User: The target is urease subunit beta from Nocardia, possibly just one domain of it: MIPGEYRLSDEPLPGGDRGAHVSVVMVNTGDRPIQVGSHLHLPEANAALEFDRAATEGCHLDIPAGTSIRFEPGVSRTVACARFGGRR

The starting binder is a nanobody, numbered sequentially along its chain: QVQLQESGGGLVQPGGSLRLSCAASGSTSSIRIMGWYRQVPGKERELVATIKGDGAKIFADSARGRFTISRGNAKNTVYLQMNNLKPEDTAVYYCWSLSRGRGVTETWGQGTQVTVSS

The two are predicted to dock like this:
Amino acid sequence: MIPGEYRLSDEPLPGGDRGAHVSVVMVNTGDRPIQVGSHLHLPEANAALEFDRAATEGCHLDIPAGTSIRFEPGVSRTVACARFGGRR
Amino acid sequence: QVQLQESGGGLVQPGGSLRLSCAASGSTSSIRIMGWYRQVPGKERELVATIKGDGAKIFADSARGRFTISRGNAKNTVYLQMNNLKPEDTAVYYCWSLSRGRGVTETWGQGTQVTVSS
């Protein structure tokens, strides 16, 4: 029995550009670990981290707040990024 | 737009040596980093070594001291010299490159099998 009050009228919203996720390849080109926190503005990340910084303007990692990603020396990762303040 | 071709894999006894080669073709002027990863079945690929255009090198802990990485004269070829091989070095070895052009992209070779007999 489905509760009548709860409607999952799930016309999926067009997920278009809301909260857009950009994926970029990042490589730690240094000889020490690099940690990137959830709220760092990505173009400001440690210079030894190689990635398309222009593509990340206005973005942070799309990971839970207060967490981080650790890049061991030489490691390549593909990461998801999100804009500050969400969409619009 | 970059293609990578590995060679030099094979069967070797523990304590032995192998030299892997990787030749890049296509848009090779955009390559910033070349290197090697390896993968044991059922596990994720792991870094072995990289070399940048300026010659700077990075080695994973498992490779440091036993492996060396170098570029060929034309800079389109990368070599991995593997010495004092151990059974745990058995894996598929993939050439890898990072290019910067309109964006930053990576390219992987087909892989070459290295087997160190136990």

Where do they meet?

Model: The target's site combines strand residues, including Val25, Val27, Gly74 and Ser76, with loop residues Thr29 to Asp31, Glu50 to Asp52, and Pro73. The binder reaches it with its three CDR loops and framework residues Tyr37 and Leu47. None of these binders has been made or tested, so every structure and outcome is a prediction.

User: My colleague thinks mutating the binder's Ile58 to Ser and Trp96 to Leu gives poorer binding. Is that so?

Model: Yes, predicted binding is far poorer, so the starting design stays. Ile58 in CDR2 rests against target Thr29, Gly30, Pro73 and Gly74, while Trp96 in CDR3 covers target Val27 and Ser76. The variant has no reliable pose, perhaps because both smaller side chains offer less nonpolar surface.

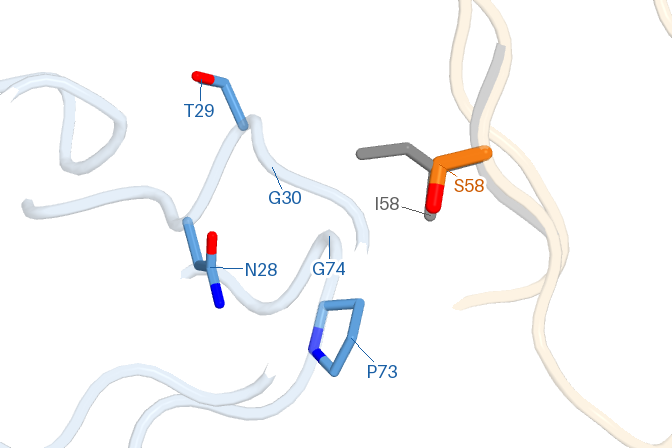
Ile58 to Ser, overlaid on the earlier pose near target Thr29, Gly30, Pro73 and Gly74, with the old side chain gray, the new orange and the target blue. The close-ups each come from a single predicted structure, whose polar contacts are dashed; the text follows the consensus of the predictions, so the two can differ.

User: Do Ile58 to Trp, Gly103 to Thr and Val104 to Ile make the binder stickier?

Model: No, it is predicted to be much less sticky, and all are dropped. In CDR3, Gly103 grazes target Asp52, and Val104 lies against target Phe51 and Asp52. No convincing pose emerges. Tryptophan may crowd the loops that Ile58 touches, but any of the mutations could be responsible.

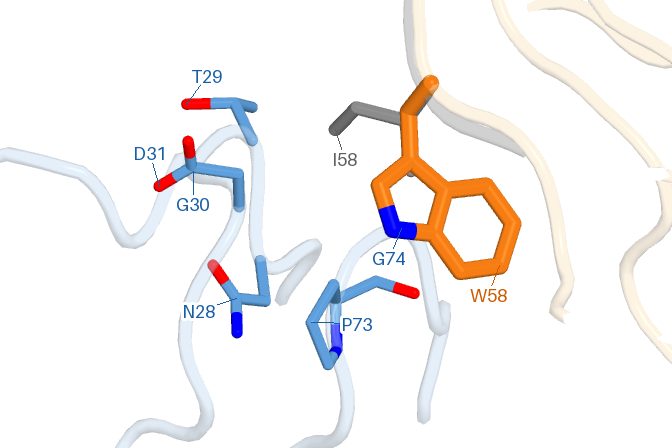
Ile58 to Trp, overlaid on the earlier pose near target Thr29, Gly30, Pro73 and Gly74.

User: Do Arg32 to Lys and Ala56 to Pro weaken or strengthen binding?

Model: They weaken predicted binding and are not kept. Arg32 in CDR1 forms a salt bridge with target Glu50, while Ala56 in CDR2 makes no lasting contact. Lysine keeps the charge but lacks arginine's broad hydrogen-bonding tip, and proline restricts the backbone. Either might matter, as the variant's placement is uncertain.

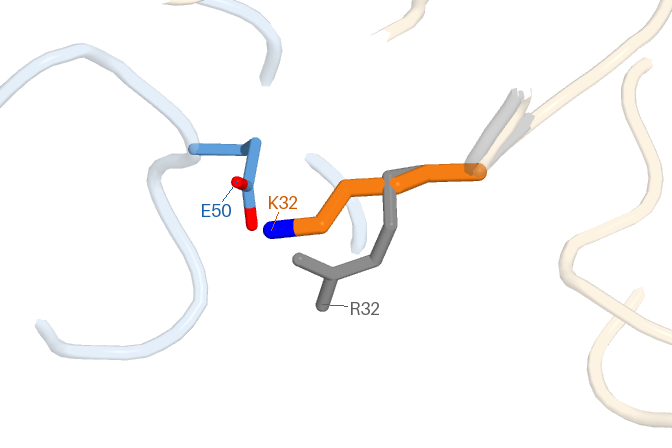
Arg32 to Lys, overlaid on the earlier pose near target Glu50.

User: Rate Ile58 to Val with Arg100 to Leu as positive, negative or null for affinity.

Model: Most likely null, by the prediction, so the starting design remains. Val58 touches target Thr29, Gly30 and Asp31, leaving Pro73 and Gly74. In CDR3, Leu100 gives up arginine's salt bridge to target Glu50 and hydrogen bond to the Phe51 backbone. The binder shifts and its Lys52 pairs with Glu50, which may compensate.

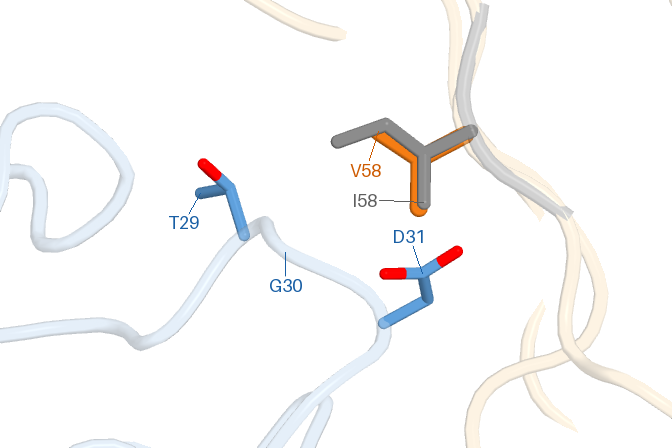
Ile58 to Val near target Thr29, Gly30 and Asp31, with the old binder overlaid on the new pose.

User: In deciding what to keep, should we expect Leu98 to Phe with Val104 to Leu to bind worse?

Model: No, it is predicted to bind better and becomes the best design so far. In CDR3, Phe98 retains leucine's contacts with target Val27 and Glu50 and adds Val25. Leu104 holds target Phe51 but leaves Asp52, and binder Arg100 loses its salt bridge. A broader ring over the valines plausibly helps, although neither mutation is tried alone.

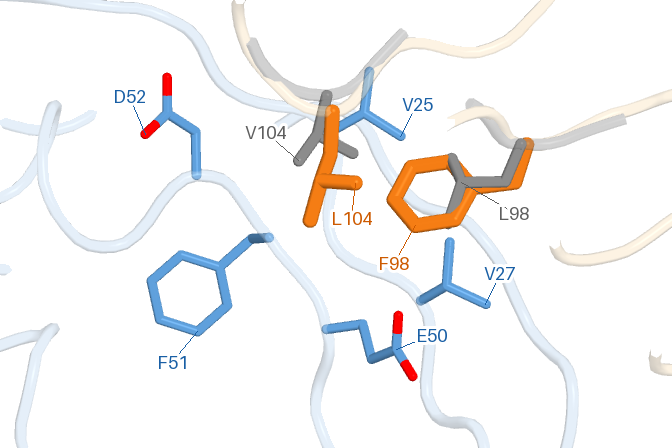
Leu98 to Phe and Val104 to Leu beside target Val25, Val27, Glu50, Phe51 and Asp52.

User: Is binding enhanced by Thr50 to His and Ile58 to Gln?

Model: No, predicted binding is diminished, and both are discarded. Binder Thr50 in CDR2 brushes target Gly74, whereas histidine brushes Val27. Gln58 keeps target Thr29 and hydrogen-bonds to the Gly30 backbone, but leaves Pro73 and Gly74. Binder Tyr37 and Trp96 also lose their hold on target Ser76, so the new bond may not repay the losses.

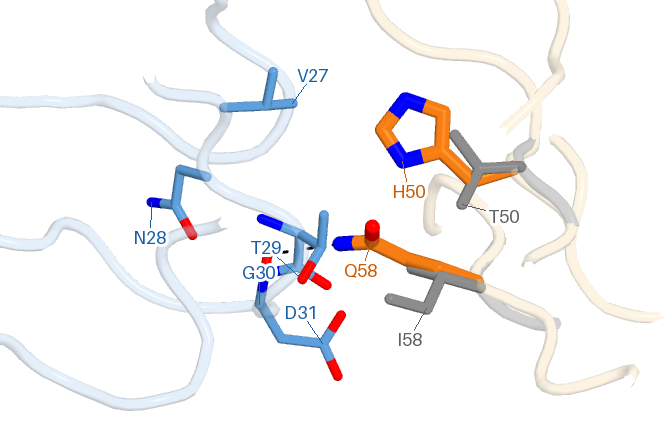
Ile58 to Gln and Thr50 to His near target Val27, Thr29 and Gly30, with the old binder overlaid on the new pose.

User: Would Ile33 to Val, Arg100 to Thr and Leu104 to Tyr bind more poorly, as my colleague suspects?

Model: No, predicted binding is stronger, making this the best design so far. In CDR1, Ile33 only skims target Val27 and Thr29, and valine skims Thr29. Arg100 has no stable contact by now, and threonine just reaches target Glu50. Tyr104 spans target Phe51 and Asp52, where leucine meets only Phe51. Its ring and hydroxyl may suit that mixed aromatic and polar patch, though the gain belongs to the whole set.

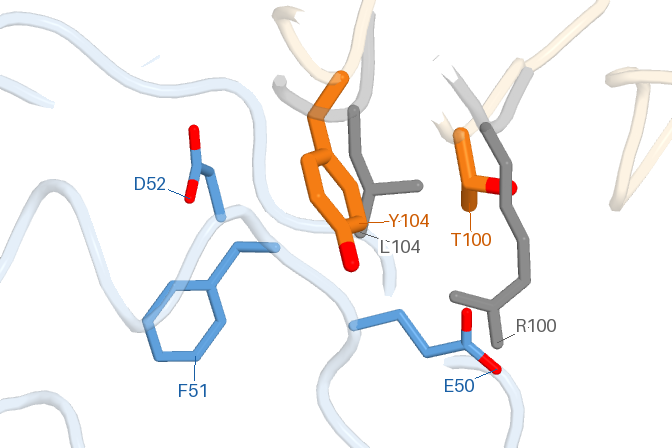
Leu104 to Tyr and Arg100 to Thr beside target Glu50, Phe51 and Asp52.

User: Do Arg32 to Tyr and Ile58 to Phe make it stickier?

Model: No, far less sticky in the model, so neither stays. Tyrosine cannot reproduce Arg32's salt bridge to target Glu50, and phenylalanine may be too bulky where Ile58 meets target Pro73 and Gly74. Without a dependable pose, both explanations are tentative.

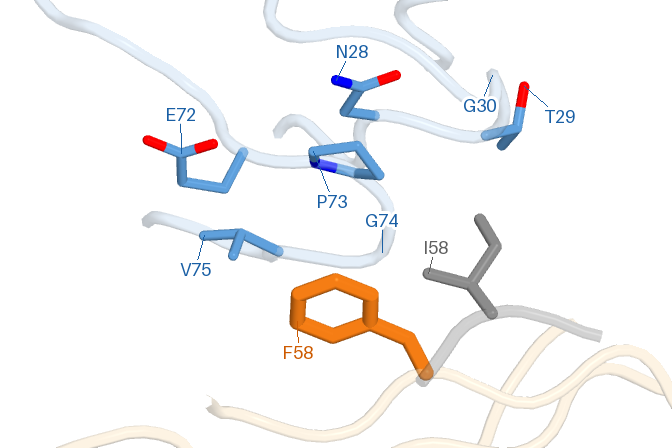
Ile58 to Phe near target Thr29, Gly30, Pro73 and Gly74.

User: Do Trp96 to Phe and Glu106 to Tyr strengthen or weaken binding?

Model: They greatly weaken predicted binding and are set aside. Trp96 covers target Val27 and Ser76, while Glu106 in CDR3 leans on target Val25 and hydrogen-bonds to Ser76. The variant has no clear placement. A smaller ring at 96 and a bulky, uncharged one at 106 may together disrupt the fit on these strands.

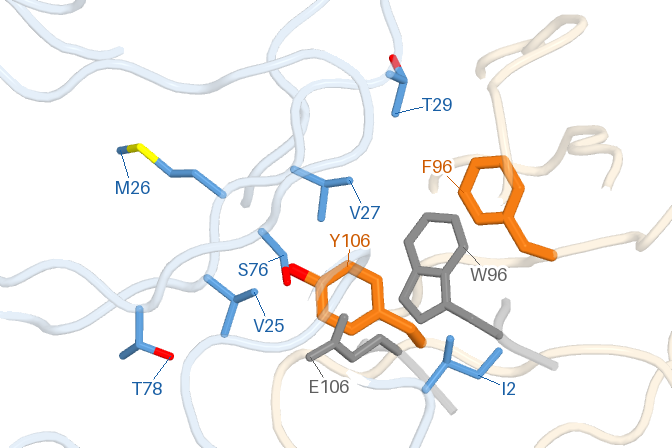
Glu106 to Tyr and Trp96 to Phe near target Val25, Val27, Ser76 and Thr78.

User: Are Ile58 to Asp, Thr100 to Val and Tyr104 to Ser positive, negative or null together?

Model: Strongly negative for predicted affinity, so none is kept. The binder shifts, and Asp58 trades target Pro73 and Gly74 for Gly30, close to Asp31, where like charges probably repel. Val100 moves to target Asp52, and Ser104 leaves Phe51 and Asp52 for Val25. Binder Tyr37 and Trp96 also lose target Ser76.

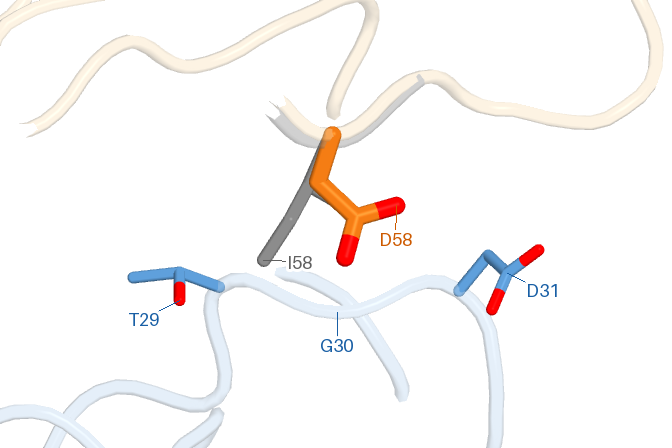
Ile58 to Asp near target Thr29, Gly30 and Asp31, with the old binder overlaid on the new pose.

User: Should Arg32 to Lys with Tyr104 to Val bind worse than the best design so far?

Model: Yes, far worse in the prediction, and both are dropped. Lys32 fails to maintain arginine's packing and salt bridge with target Glu50. Val104 touches target Asp52 but loses Phe51, and binder Leu47 leaves target Val75. The looser hold on that acidic loop may explain the decline.

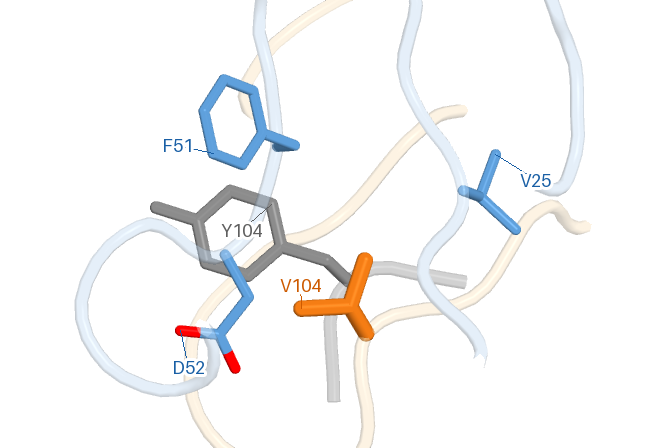
Tyr104 to Val near target Val25, Phe51 and Asp52.

User: Do Trp96 to Gly and Phe98 to Ser enhance binding?

Model: No, predicted binding is sharply diminished, and the rings stay. Between them, Trp96 and Phe98 cover target Val25, Val27, Glu50 and Ser76. Glycine and serine offer little to bury the valines, which probably explains why no credible pose appears.

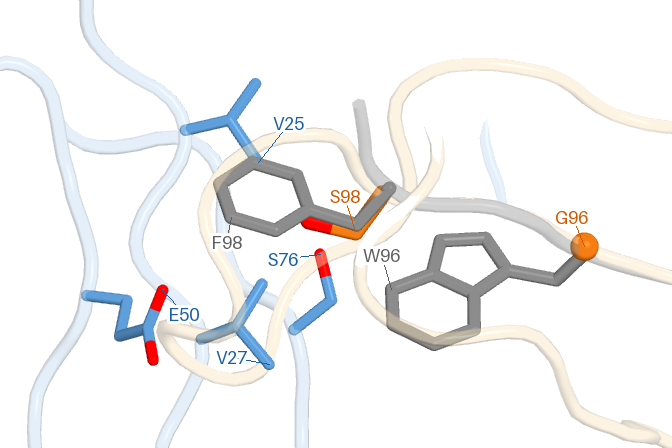
Phe98 to Ser and Trp96 to Gly, overlaid on the earlier pose near target Val25, Val27, Glu50 and Ser76.

User: Is it true, as my colleague thinks, that Gly103 to Arg with Thr105 to Tyr binds more poorly?

Model: No, it is predicted to bind more strongly and is now the best design so far. Neither CDR3 position touches the target consistently, before or after. Binder Ile58 regains target Gly30, but the contacts do not really explain the gain. An effect on CDR3's shape is one possibility.

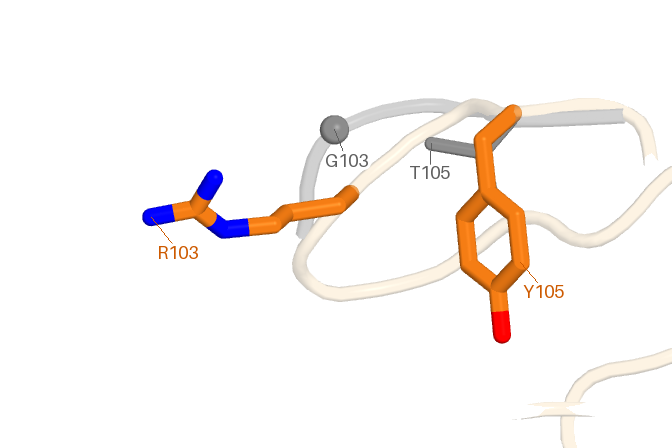
Gly103 to Arg and Thr105 to Tyr, with no target residue close enough to draw.

User: Is it stickier with Tyr104 to Ile and Glu106 to Asp?

Model: No, it is modelled as less sticky, so neither is adopted. Ile104 still meets target Phe51 and Asp52, and Asp106 keeps Val25 and the Ser76 hydrogen bond. Elsewhere, binder Lys52 gains a bond to the target's Thr29 backbone, but Leu47 loses target Val75 and Ile58 loses Gly30. The smaller side chains may reach the same partners less snugly.

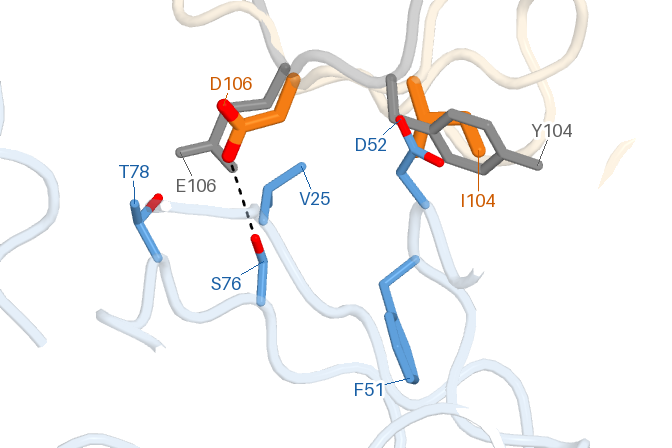
Tyr104 to Ile and Glu106 to Asp near target Val25, Phe51, Asp52 and Ser76.

User: Do Lys52 to Gly and Tyr104 to Ile weaken or strengthen binding?

Model: Predicted binding weakens greatly, and both are discarded. Glycine removes the CDR2 side chain resting on target Thr29 and may loosen that loop, while isoleucine replaces the ring over target Phe51 and Asp52. No pose is trustworthy. The previous step also has Ile104 and loses less, hinting that Lys52 matters.

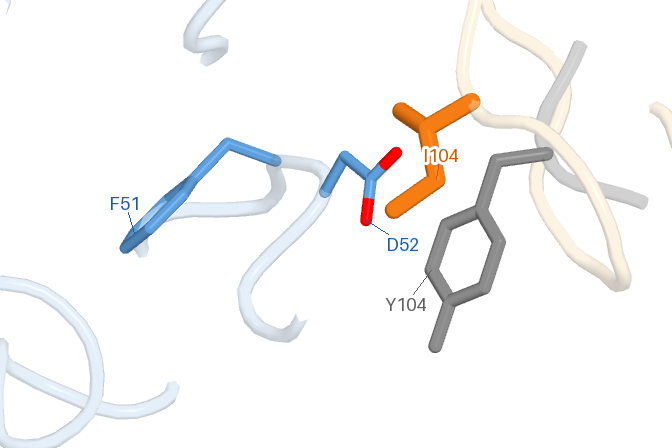
Tyr104 to Ile near target Phe51 and Asp52.

User: How do you rate Arg32 to Asn with Thr50 to Gln: positive, negative or null?

Model: Strongly negative for computed affinity, so neither carries forward. Asn32 loses the salt bridge and merely grazes target Thr29 and Glu50. Gln50 sits against target Gly74 and bonds to its backbone, improving on threonine's faint contact, while binder Leu47 loses target Val75. The added bond apparently cannot offset the losses.

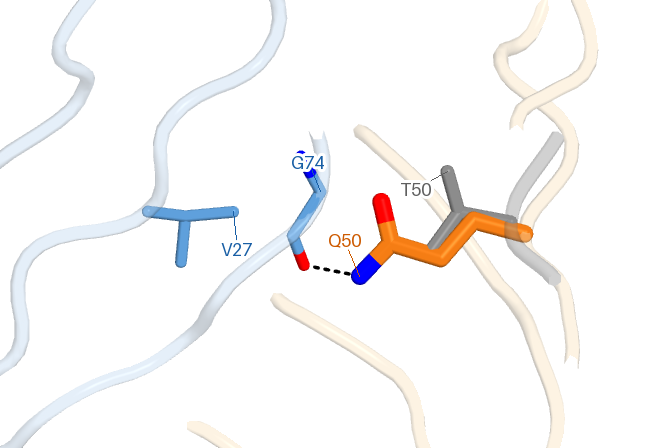
Thr50 to Gln near target Val27 and Gly74.

User: Should we expect worse binding from Arg32 to Lys with Thr50 to Ala?

Model: Yes, predicted binding is far worse, and the best design so far stands. Here Lys32 preserves the packing and salt bridge with target Glu50, while Ala50 loses the faint touch on target Gly74. Binder Tyr37 switches its backbone hydrogen bond from target Ser76 to Gly74, Leu47 loses Val75, and Ile58 loses Gly30. Keeping the charge pair seems insufficient when these contacts slip.

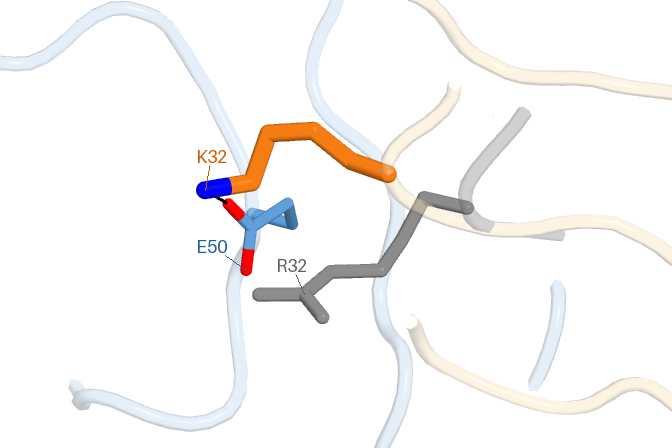
Arg32 to Lys near target Glu50.

User: Which design is best overall?

Model: The one carrying Ile33 to Val, Leu98 to Phe, Arg100 to Thr, Gly103 to Arg, Val104 to Tyr and Thr105 to Tyr. It has a confidently modelled interface and far better predicted binding than the start.

Its sequence is: QVQLQESGGGLVQPGGSLRLSCAASGSTSSIRVMGWYRQVPGKERELVATIKGDGAKIFADSARGRFTISRGNAKNTVYLQMNNLKPEDTAVYYCWSFSTGRRYYETWGQGTQVTVSS

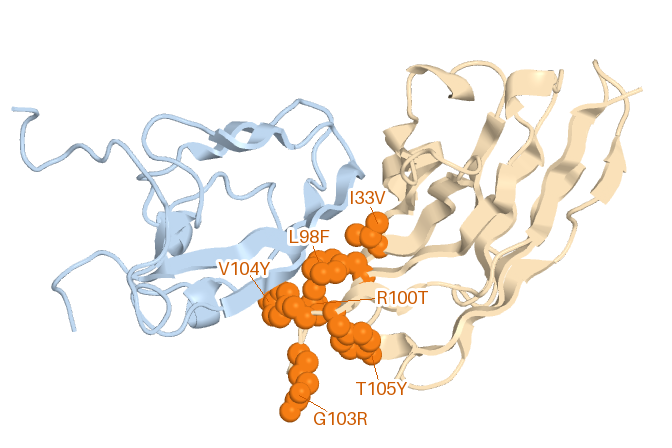
The whole final complex, with the target pale blue, the binder pale orange and side chains that differ from the start as orange spheres.

User: What does this target want from a binder?

Model: The predictions favor aromatic side chains in CDR3: Trp96 and Phe98 over the target's Val25 and Val27 patch, and Tyr104 across its Phe51 and Asp52. They favor Arg32 paired with target Glu50, and a medium-sized nonpolar residue such as Ile58 against target Gly30, Pro73 and Gly74. Binder Tyr37 and Glu106 supply hydrogen bonds to target Ser76, while Leu47 rests on target Gly74 and Val75, and Lys52 on Thr29. Arg103 and Tyr105 help as a pair without steady contact, and arginine at 100 appears dispensable.

Since mutations always come in groups, the cautions are inferences. The predictions argue against shrinking the rings at 96, 98 and 104, replacing Arg32 even with lysine, stripping the side chain from Lys52, or making position 58 aromatic or polar, especially acidic beside target Asp31.